# A helical minibinder against the molybdopterin synthase sulfur carrier subunit

The binder covers a largely nonpolar surface of the molybdopterin synthase sulfur carrier subunit from Dictyostelia, formed by strands, adjoining loops and the start of the C-terminal tail, with charged residues around its edge. It is 92 residues long and meets this surface with its second and third helices. All structures and outcomes described here are computed, and none comes from a binding experiment.

Target sequence: MSTTDTTTDKPNTIEIKCLLFAKVKEMILGEHSKDDSVIVNLPANKCTTHQLISELKLKYPNISNLLDVCMVAVNLEYIDRSNDLEIKKRDEVAIIPPVSGG

Starting binder sequence: SRELRRFFDDAEEIVVEAARRKGATEEIRKARMYIEAARRYLEGDPEMAVRILRQGRGVLLRVFEDALRRGLSARSPAFIRDTLERLRALVD

This is the structural model for those sequences.
């Protein structure tokens, strides 16, 4: 329970910068885009790696299977995808697909 | 590909040593991430490996230029300078 009563002023979502690589970047942003990231809004009370992937799947359903096999890094360290880890407001998440045969 | 593989070996060596001497700062860790992500494509899709380096151009150049300026290598400053020149050729 917060003693500052600032919870009513906090946003319901947290903006998470999601760095995209290779095929994921190409399918979401386009092969020729100079951008390399997207902002994903996650619920403040469920700002986690599994929720991030779920939100990406909802927004980009055509790459849902690809997202299931991507590696994920939080603050530039790879994580175990089976773990559901908290993402903080200033964290940066990277989505790196495996090298799939061309 | 042999020349590109050698570049990744040299670049990784520089960034790892920079992390040891200066600490694994956010920029050094990010540069390392770009190198590691790009290397994963080296054998199967070297064009994608280069595109990933280009995606990270800003942080890579800043980290390597700082490493040269500070001499953050167990090797000579010429080693860092040569690797930086090869990086510039790859990322424009």
């Amino acid at each position: 329970m917060s003693t500052t009563d600032t919870t009513t002023d906090k946003p319901n979502t947290i903006e998470i910068k999601c760095l995209l690589f290779a095929k994921v970047k190409e399918m979401i942003l386009g092969e020729h885009s100079k951008d390399d990231s997207v902002i994903v809004n996650l619920p403040a009370n469920k700002c986690t790696t599994h929720q991030l992937i779920s939100e990406l799947k909802l927004k980009y359903p055509n790459i849902s299977n690809l997202l299931d096999v991507c590696m994920v890094a939080v603050n530039l360290e790879y994580i175990d995808r089976s773990n559901d880890l908290e993402i903080k407001k200033r964290d940066e998440v990277a989505i790196i697909p495996p090298v799939s045969g061309g | 590909s042999r020349e590109l593989r050698r570049f990744f070996d040299d670049a990784e060596e520089i960034v790892v040593e920079a992390a040891r001497r200066k600490g694994a700062t956010e920029e050094i860790r990010k540069a390392r991430m770009y190198i590691e992500a790009a290397r994963r494509y080296l054998e199967g899709d070297p064009e994608m490996a280069v595109r990933i380096l280009r995606q990270g151009r800003g942080v890579l150049l800043r980290v390597f230029e700082d490493a040269l300026r500070r001499g953050l290598s167990a090797r000579s400053p010429a080693f860092i300078r040569d690797t930086l020149e090869r990086l510039r050729a790859l990322v424009d």

Each variant carries one substitution in the binder and is compared with the best design so far, initially the starting sequence.

## The helices over target L76 and F21

K30W, in helix 2, is expected to hurt. Binder K30 only grazes target L76, and with tryptophan in its place the complex cannot be modelled with confidence. A lightly engaged position may still lack room for a large, rigid ring.

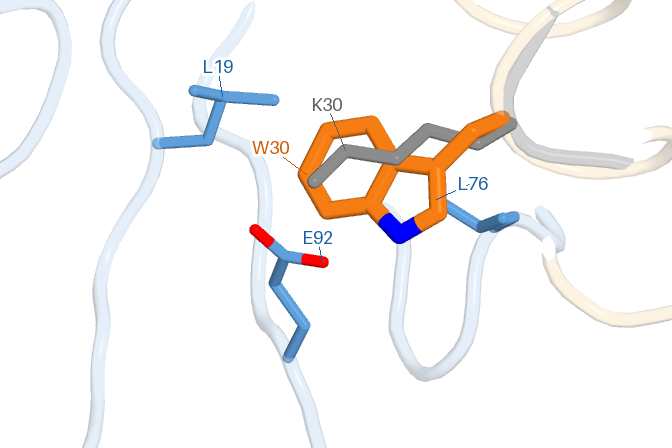
K30W laid onto the earlier design's pose near target L19, L76 and E92, with the old side chain gray, the new one orange and target residues blue. Throughout, dashed lines are the polar contacts of just the one model drawn; the text goes by what most predictions agree on, which may be fewer bonds.

I52V, in helix 3, leaves predicted binding about the same. Both side chains rest against target F21, so the extra carbon of isoleucine appears dispensable. The starting design is retained.

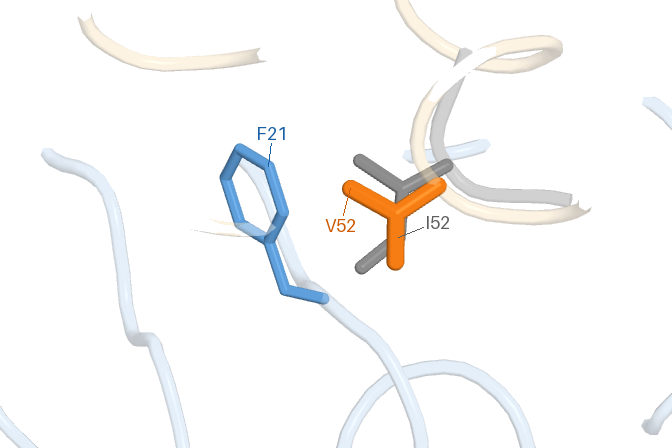
I52V beside target F21.

With A37S, in helix 2, the design is less likely to bind, by the model. Serine touches target F21 just as alanine does, so no lost contact explains the result. A hydroxyl is probably costly to bury against this ring, and serine also favors a helix less than alanine.

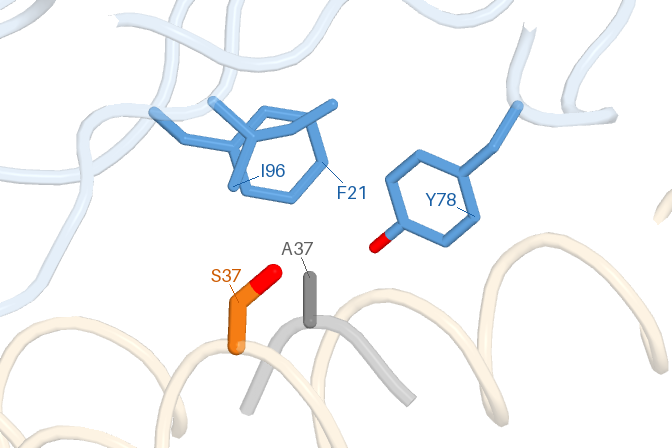
A37S with target F21, Y78 and I96.

Y34L, also in helix 2, is expected to hurt. Binder Y34 lies against target F21 and hydrogen-bonds to target D36, whereas the leucine variant has no reliable pose. Leucine offers neither the ring nor the hydroxyl, and either loss could matter.

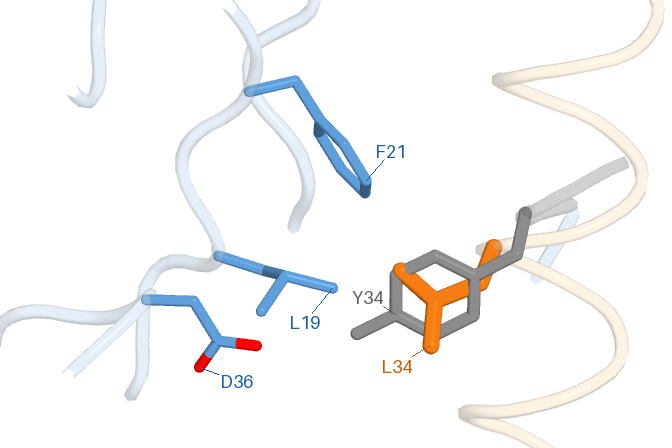
Y34L with target L19, F21 and D36.

I52W makes the design much less likely to bind, by the model. The isoleucine's contact with target F21 gives way to a complex with no dependable placement. Since valine is tolerated here, the likely problem is that tryptophan is too large for the space.

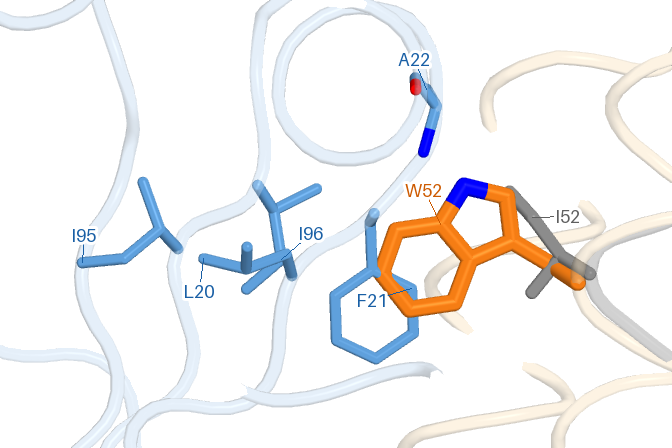
I52W laid onto the earlier design's pose near target L20, F21, A22, I95 and I96.

Q55I, in helix 3, is expected to hurt badly. Binder Q55 hydrogen-bonds to the backbone of target L20 and leans on target D36. Isoleucine cannot form that bond, and the variant's position on the target is uncertain. This spot seems to need a polar side chain.

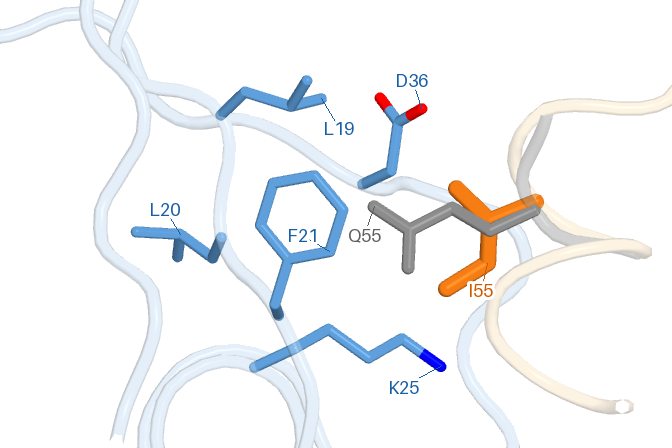
Q55I laid onto the earlier design's pose near target L19, L20, F21, K25 and D36.

E36L, in helix 2, is expected to help greatly. The glutamate hardly reaches target Y78, but leucine packs against both target L76 and Y78, and its backbone hydrogen-bonds to Y78. Replacing a charge with a nonpolar side chain plausibly lets the binder cover this hydrophobic patch at less cost in lost hydration.

Elsewhere, binder M33 gains contact with target A73 and binder Q55 with target K25, while binder K30 comes near the like charge of target K17. The E36L variant becomes the best design so far, and the substitution is carried forward.

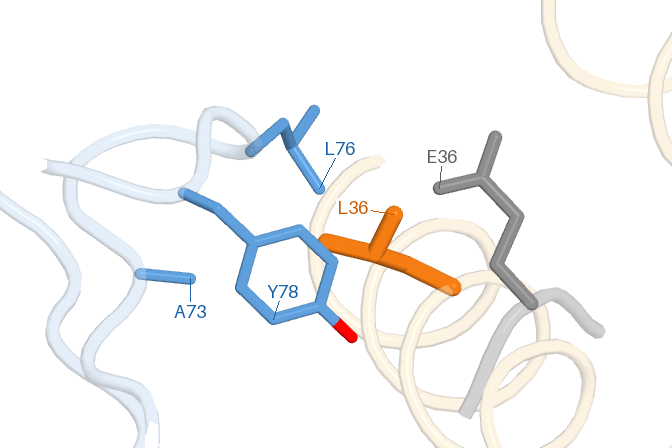
E36L with target A73, L76 and Y78.

## Helix 3 opposite target E26

R51E has no appreciable effect on predicted binding. Binder R51 forms a salt bridge with target E26, while glutamate makes no lasting contact with the target. Tolerance of a charge reversal suggests that this bridge contributes little.

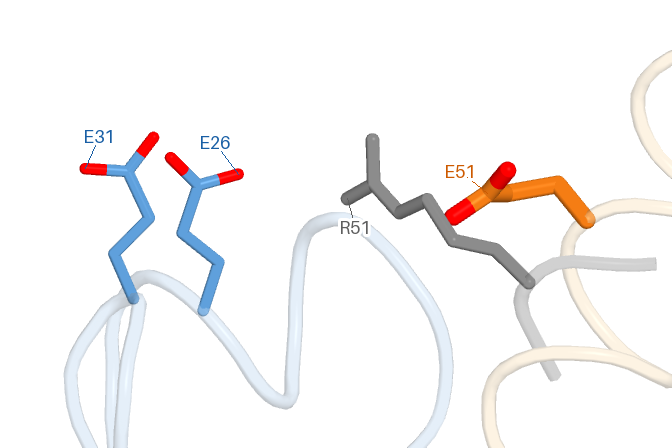
R51E with target E26 and E31.

The R51Q variant is likewise about as likely to bind as the best design so far, by the model. Glutamine replaces the salt bridge with a glancing contact to target E26, and binder K30 gains packing against target L19, to no evident net effect.

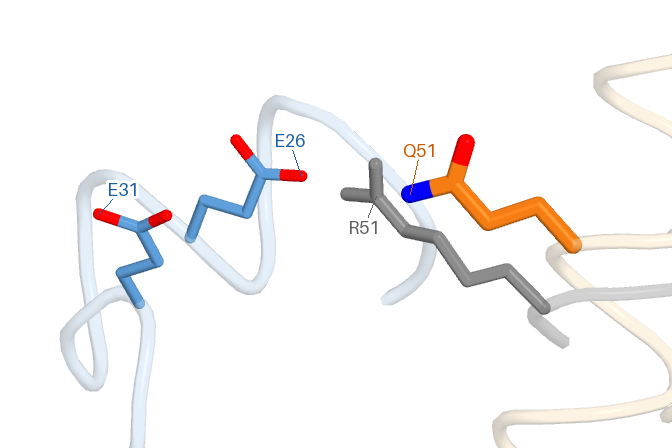
R51Q with target E26 and E31.

R51K is also expected to be neutral. Lysine keeps the bridge to target E26 and adds one to target E31, while binder Q55 loses contact with target K25. Positive, neutral and negative residues thus fare alike, perhaps because water competes well for these peripheral charges. R51 stays.

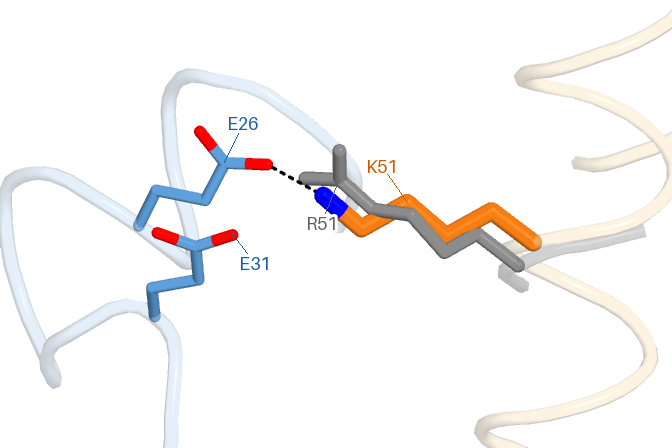
R51K with target E26 and E31.

## The C-terminal half of helix 2

A37I is expected neither to help nor to hurt. In the best design so far, binder A37 touches target F21 and I96, and isoleucine extends this to target Y78. Binder K30, M33 and R40 gain contacts with target L19, E92 and V99, respectively. However, M33 loses target F21 and A73, and binder L36 loses its backbone hydrogen bond. The gains and losses may cancel, and the substitution is not kept.

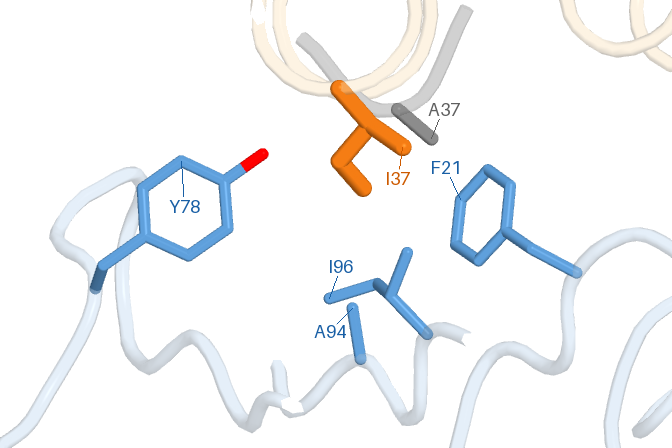
A37I with target F21, Y78, A94 and I96.

By the model, Y41E leaves the design far less likely to bind. Binder Y41 lies along target I96, P98 and V99 and hydrogen-bonds to the backbone of target P97. No trustworthy pose emerges with glutamate, which probably suits this nonpolar tail poorly because it trades a broad ring for a charge.

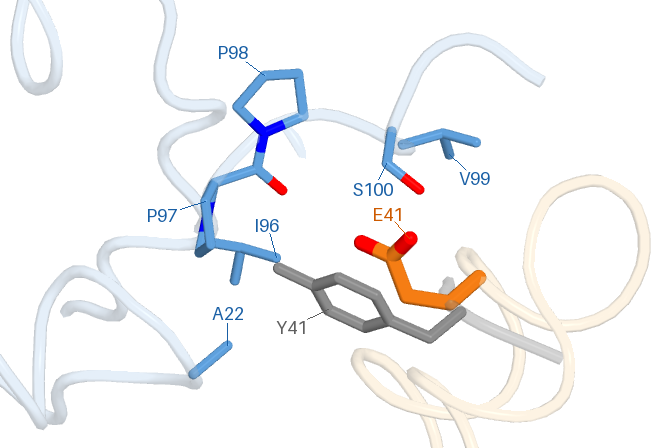
Y41E with target A22, I96, P97, P98, V99 and S100.

L36G is expected to hurt severely. Glycine preserves the backbone hydrogen bond to target Y78 but gives up the packing against target L76 and Y78, and binder M33 loses contact with target F21. This points to the leucine side chain as the source of its benefit, although glycine may also loosen the helix.

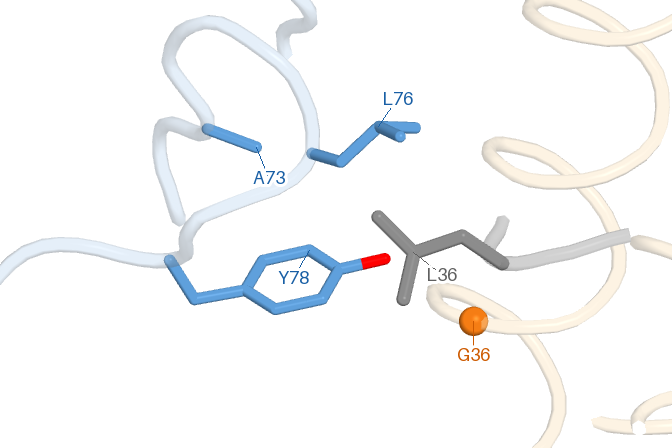
L36G with target A73, L76 and Y78.

R40I changes predicted binding little. Binder R40 packs against target M71, Y78 and I96 and hydrogen-bonds to the backbone of target P97. Isoleucine retains only M71 and Y78, and binder Y41 also loses target I96. Nonpolar contact with M71 and Y78 therefore seems sufficient, but it offers no advantage, and arginine stays.

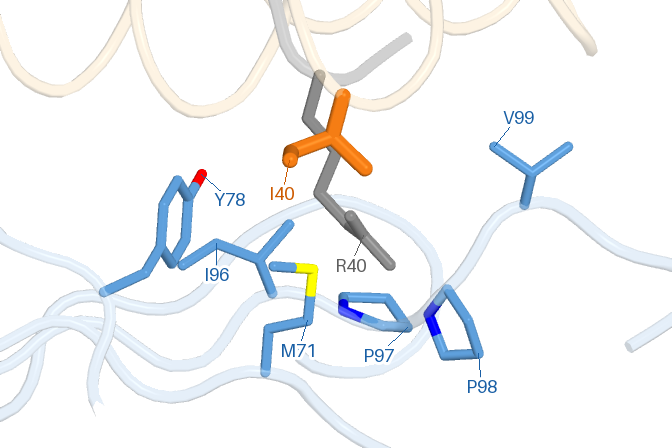
R40I with target M71, Y78, I96, P97, P98 and V99.

## The rim and centre of the interface

Q55H is expected to make no real difference and is not adopted. Histidine rests against target K25, as glutamine does in the best design so far, while binder M33 exchanges target A73 for E92. Unlike isoleucine, histidine is polar and unbranched at its beta carbon, either of which could explain why it is tolerated.

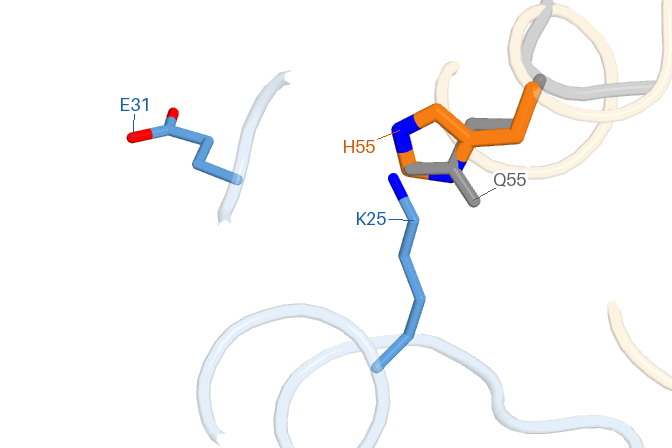
Q55H with target K25 and E31.

M33K, in helix 2, makes the design less likely to bind, by the model. Methionine sits among target L19, F21, A73, L76 and A94. Lysine keeps L19 and L76 and forms a salt bridge with target E92, but gives up the other contacts. Neither that bridge nor a new hydrogen bond from binder Q55 to the backbone of target A22 appears to repay the lost hydrophobic packing.

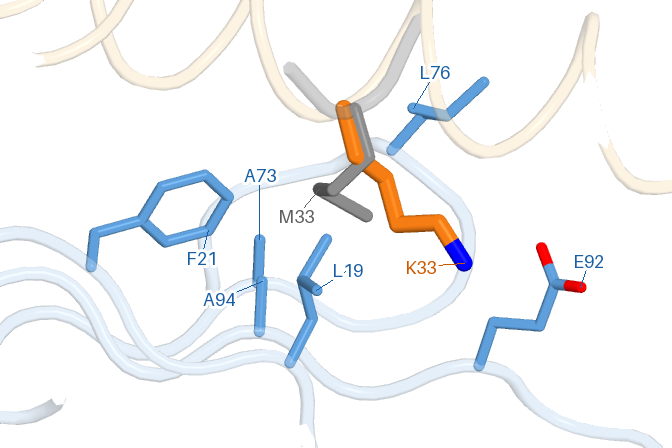
M33K with target L19, F21, A73, L76, E92 and A94.

R29H, one helical turn earlier, is expected to hurt. Binder R29 packs against target E92 and forms a salt bridge with it. Histidine touches target L76 and E92 but replaces the bridge with a hydrogen bond, and binder M33 loses target A73. A long, positively charged side chain seems the better partner for this carboxylate.

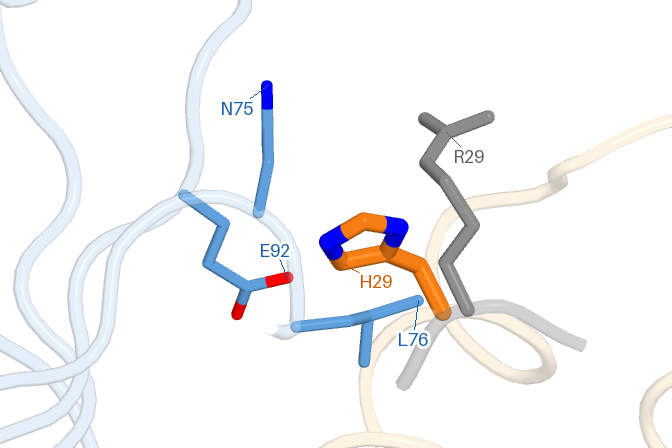
R29H with target N75, L76 and E92.

E26Q, near the start of helix 2, leaves the prediction essentially unchanged. Binder E26 only brushes target K17, and glutamine has no persistent contact, so the charge appears to matter little. Glutamate is retained.

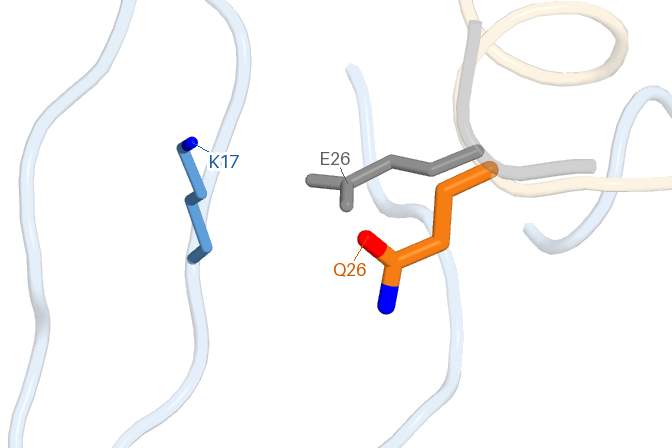
Binder substitution E26Q beside target K17.

A37V is expected to help. Valine touches the same target residues as alanine, F21 and I96, and presumably fills the space between them more fully. Binder K30, M33 and R40 gain target L19, E92 and V99, respectively, as they do with isoleucine. M33 again loses target A73 but this time keeps F21. Valine may therefore add nonpolar bulk with less crowding than isoleucine, and the substitution is carried forward.

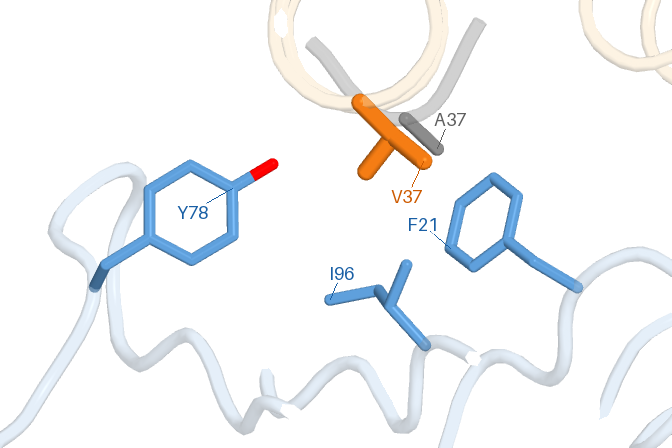
A37V with target F21, Y78 and I96.

## The interface as a whole

The best design overall is E36L/A37V. By the model, it is far more likely to bind than the starting design, and its interface is predicted with confidence.

Final binder sequence: SRELRRFFDDAEEIVVEAARRKGATEEIRKARMYILVARRYLEGDPEMAVRILRQGRGVLLRVFEDALRRGLSARSPAFIRDTLERLRALVD

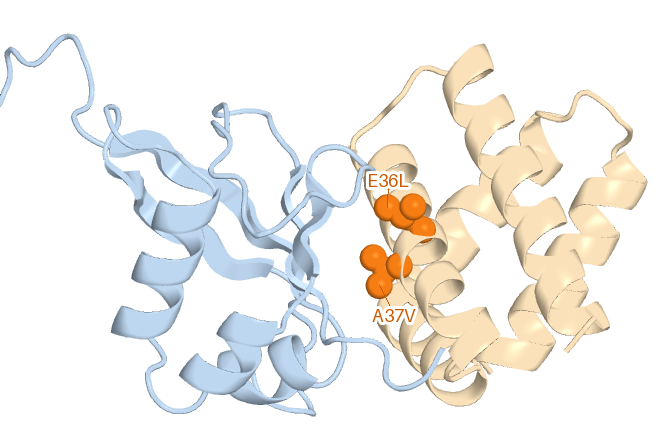
The final complex, with the target pale blue, the binder pale orange and the side chains that differ from the start shown as orange spheres.

The predictions favor a closely fitted hydrophobic face on binder helix 2. Leucine at position 36 covers target L76 and Y78, valine at 37 meets target F21 and I96, and methionine at 33 spans target L19, F21, L76 and A94. On helix 3, isoleucine or valine suits position 52 against target F21.

Around this core, the predictions favor tyrosine at binder positions 34 and 41, where a ring provides packing and a hydroxyl can reach target D36 or the backbone of target P97. They also favor arginine at 29, opposite target E92, and a polar residue such as glutamine or histidine at 55. Binder position 40 accepts arginine or isoleucine, and charge at 26 and 51 has little predicted effect.

The changes to avoid, by the model, are charged residues at binder positions 33, 36 and 41, serine at 37, glycine at 36, tryptophan at 30 or 52, histidine at 29, and aliphatic replacements for Y34 or Q55. On this surface, nonpolar side chains of the appropriate size are predicted to do more for binding than additional salt bridges.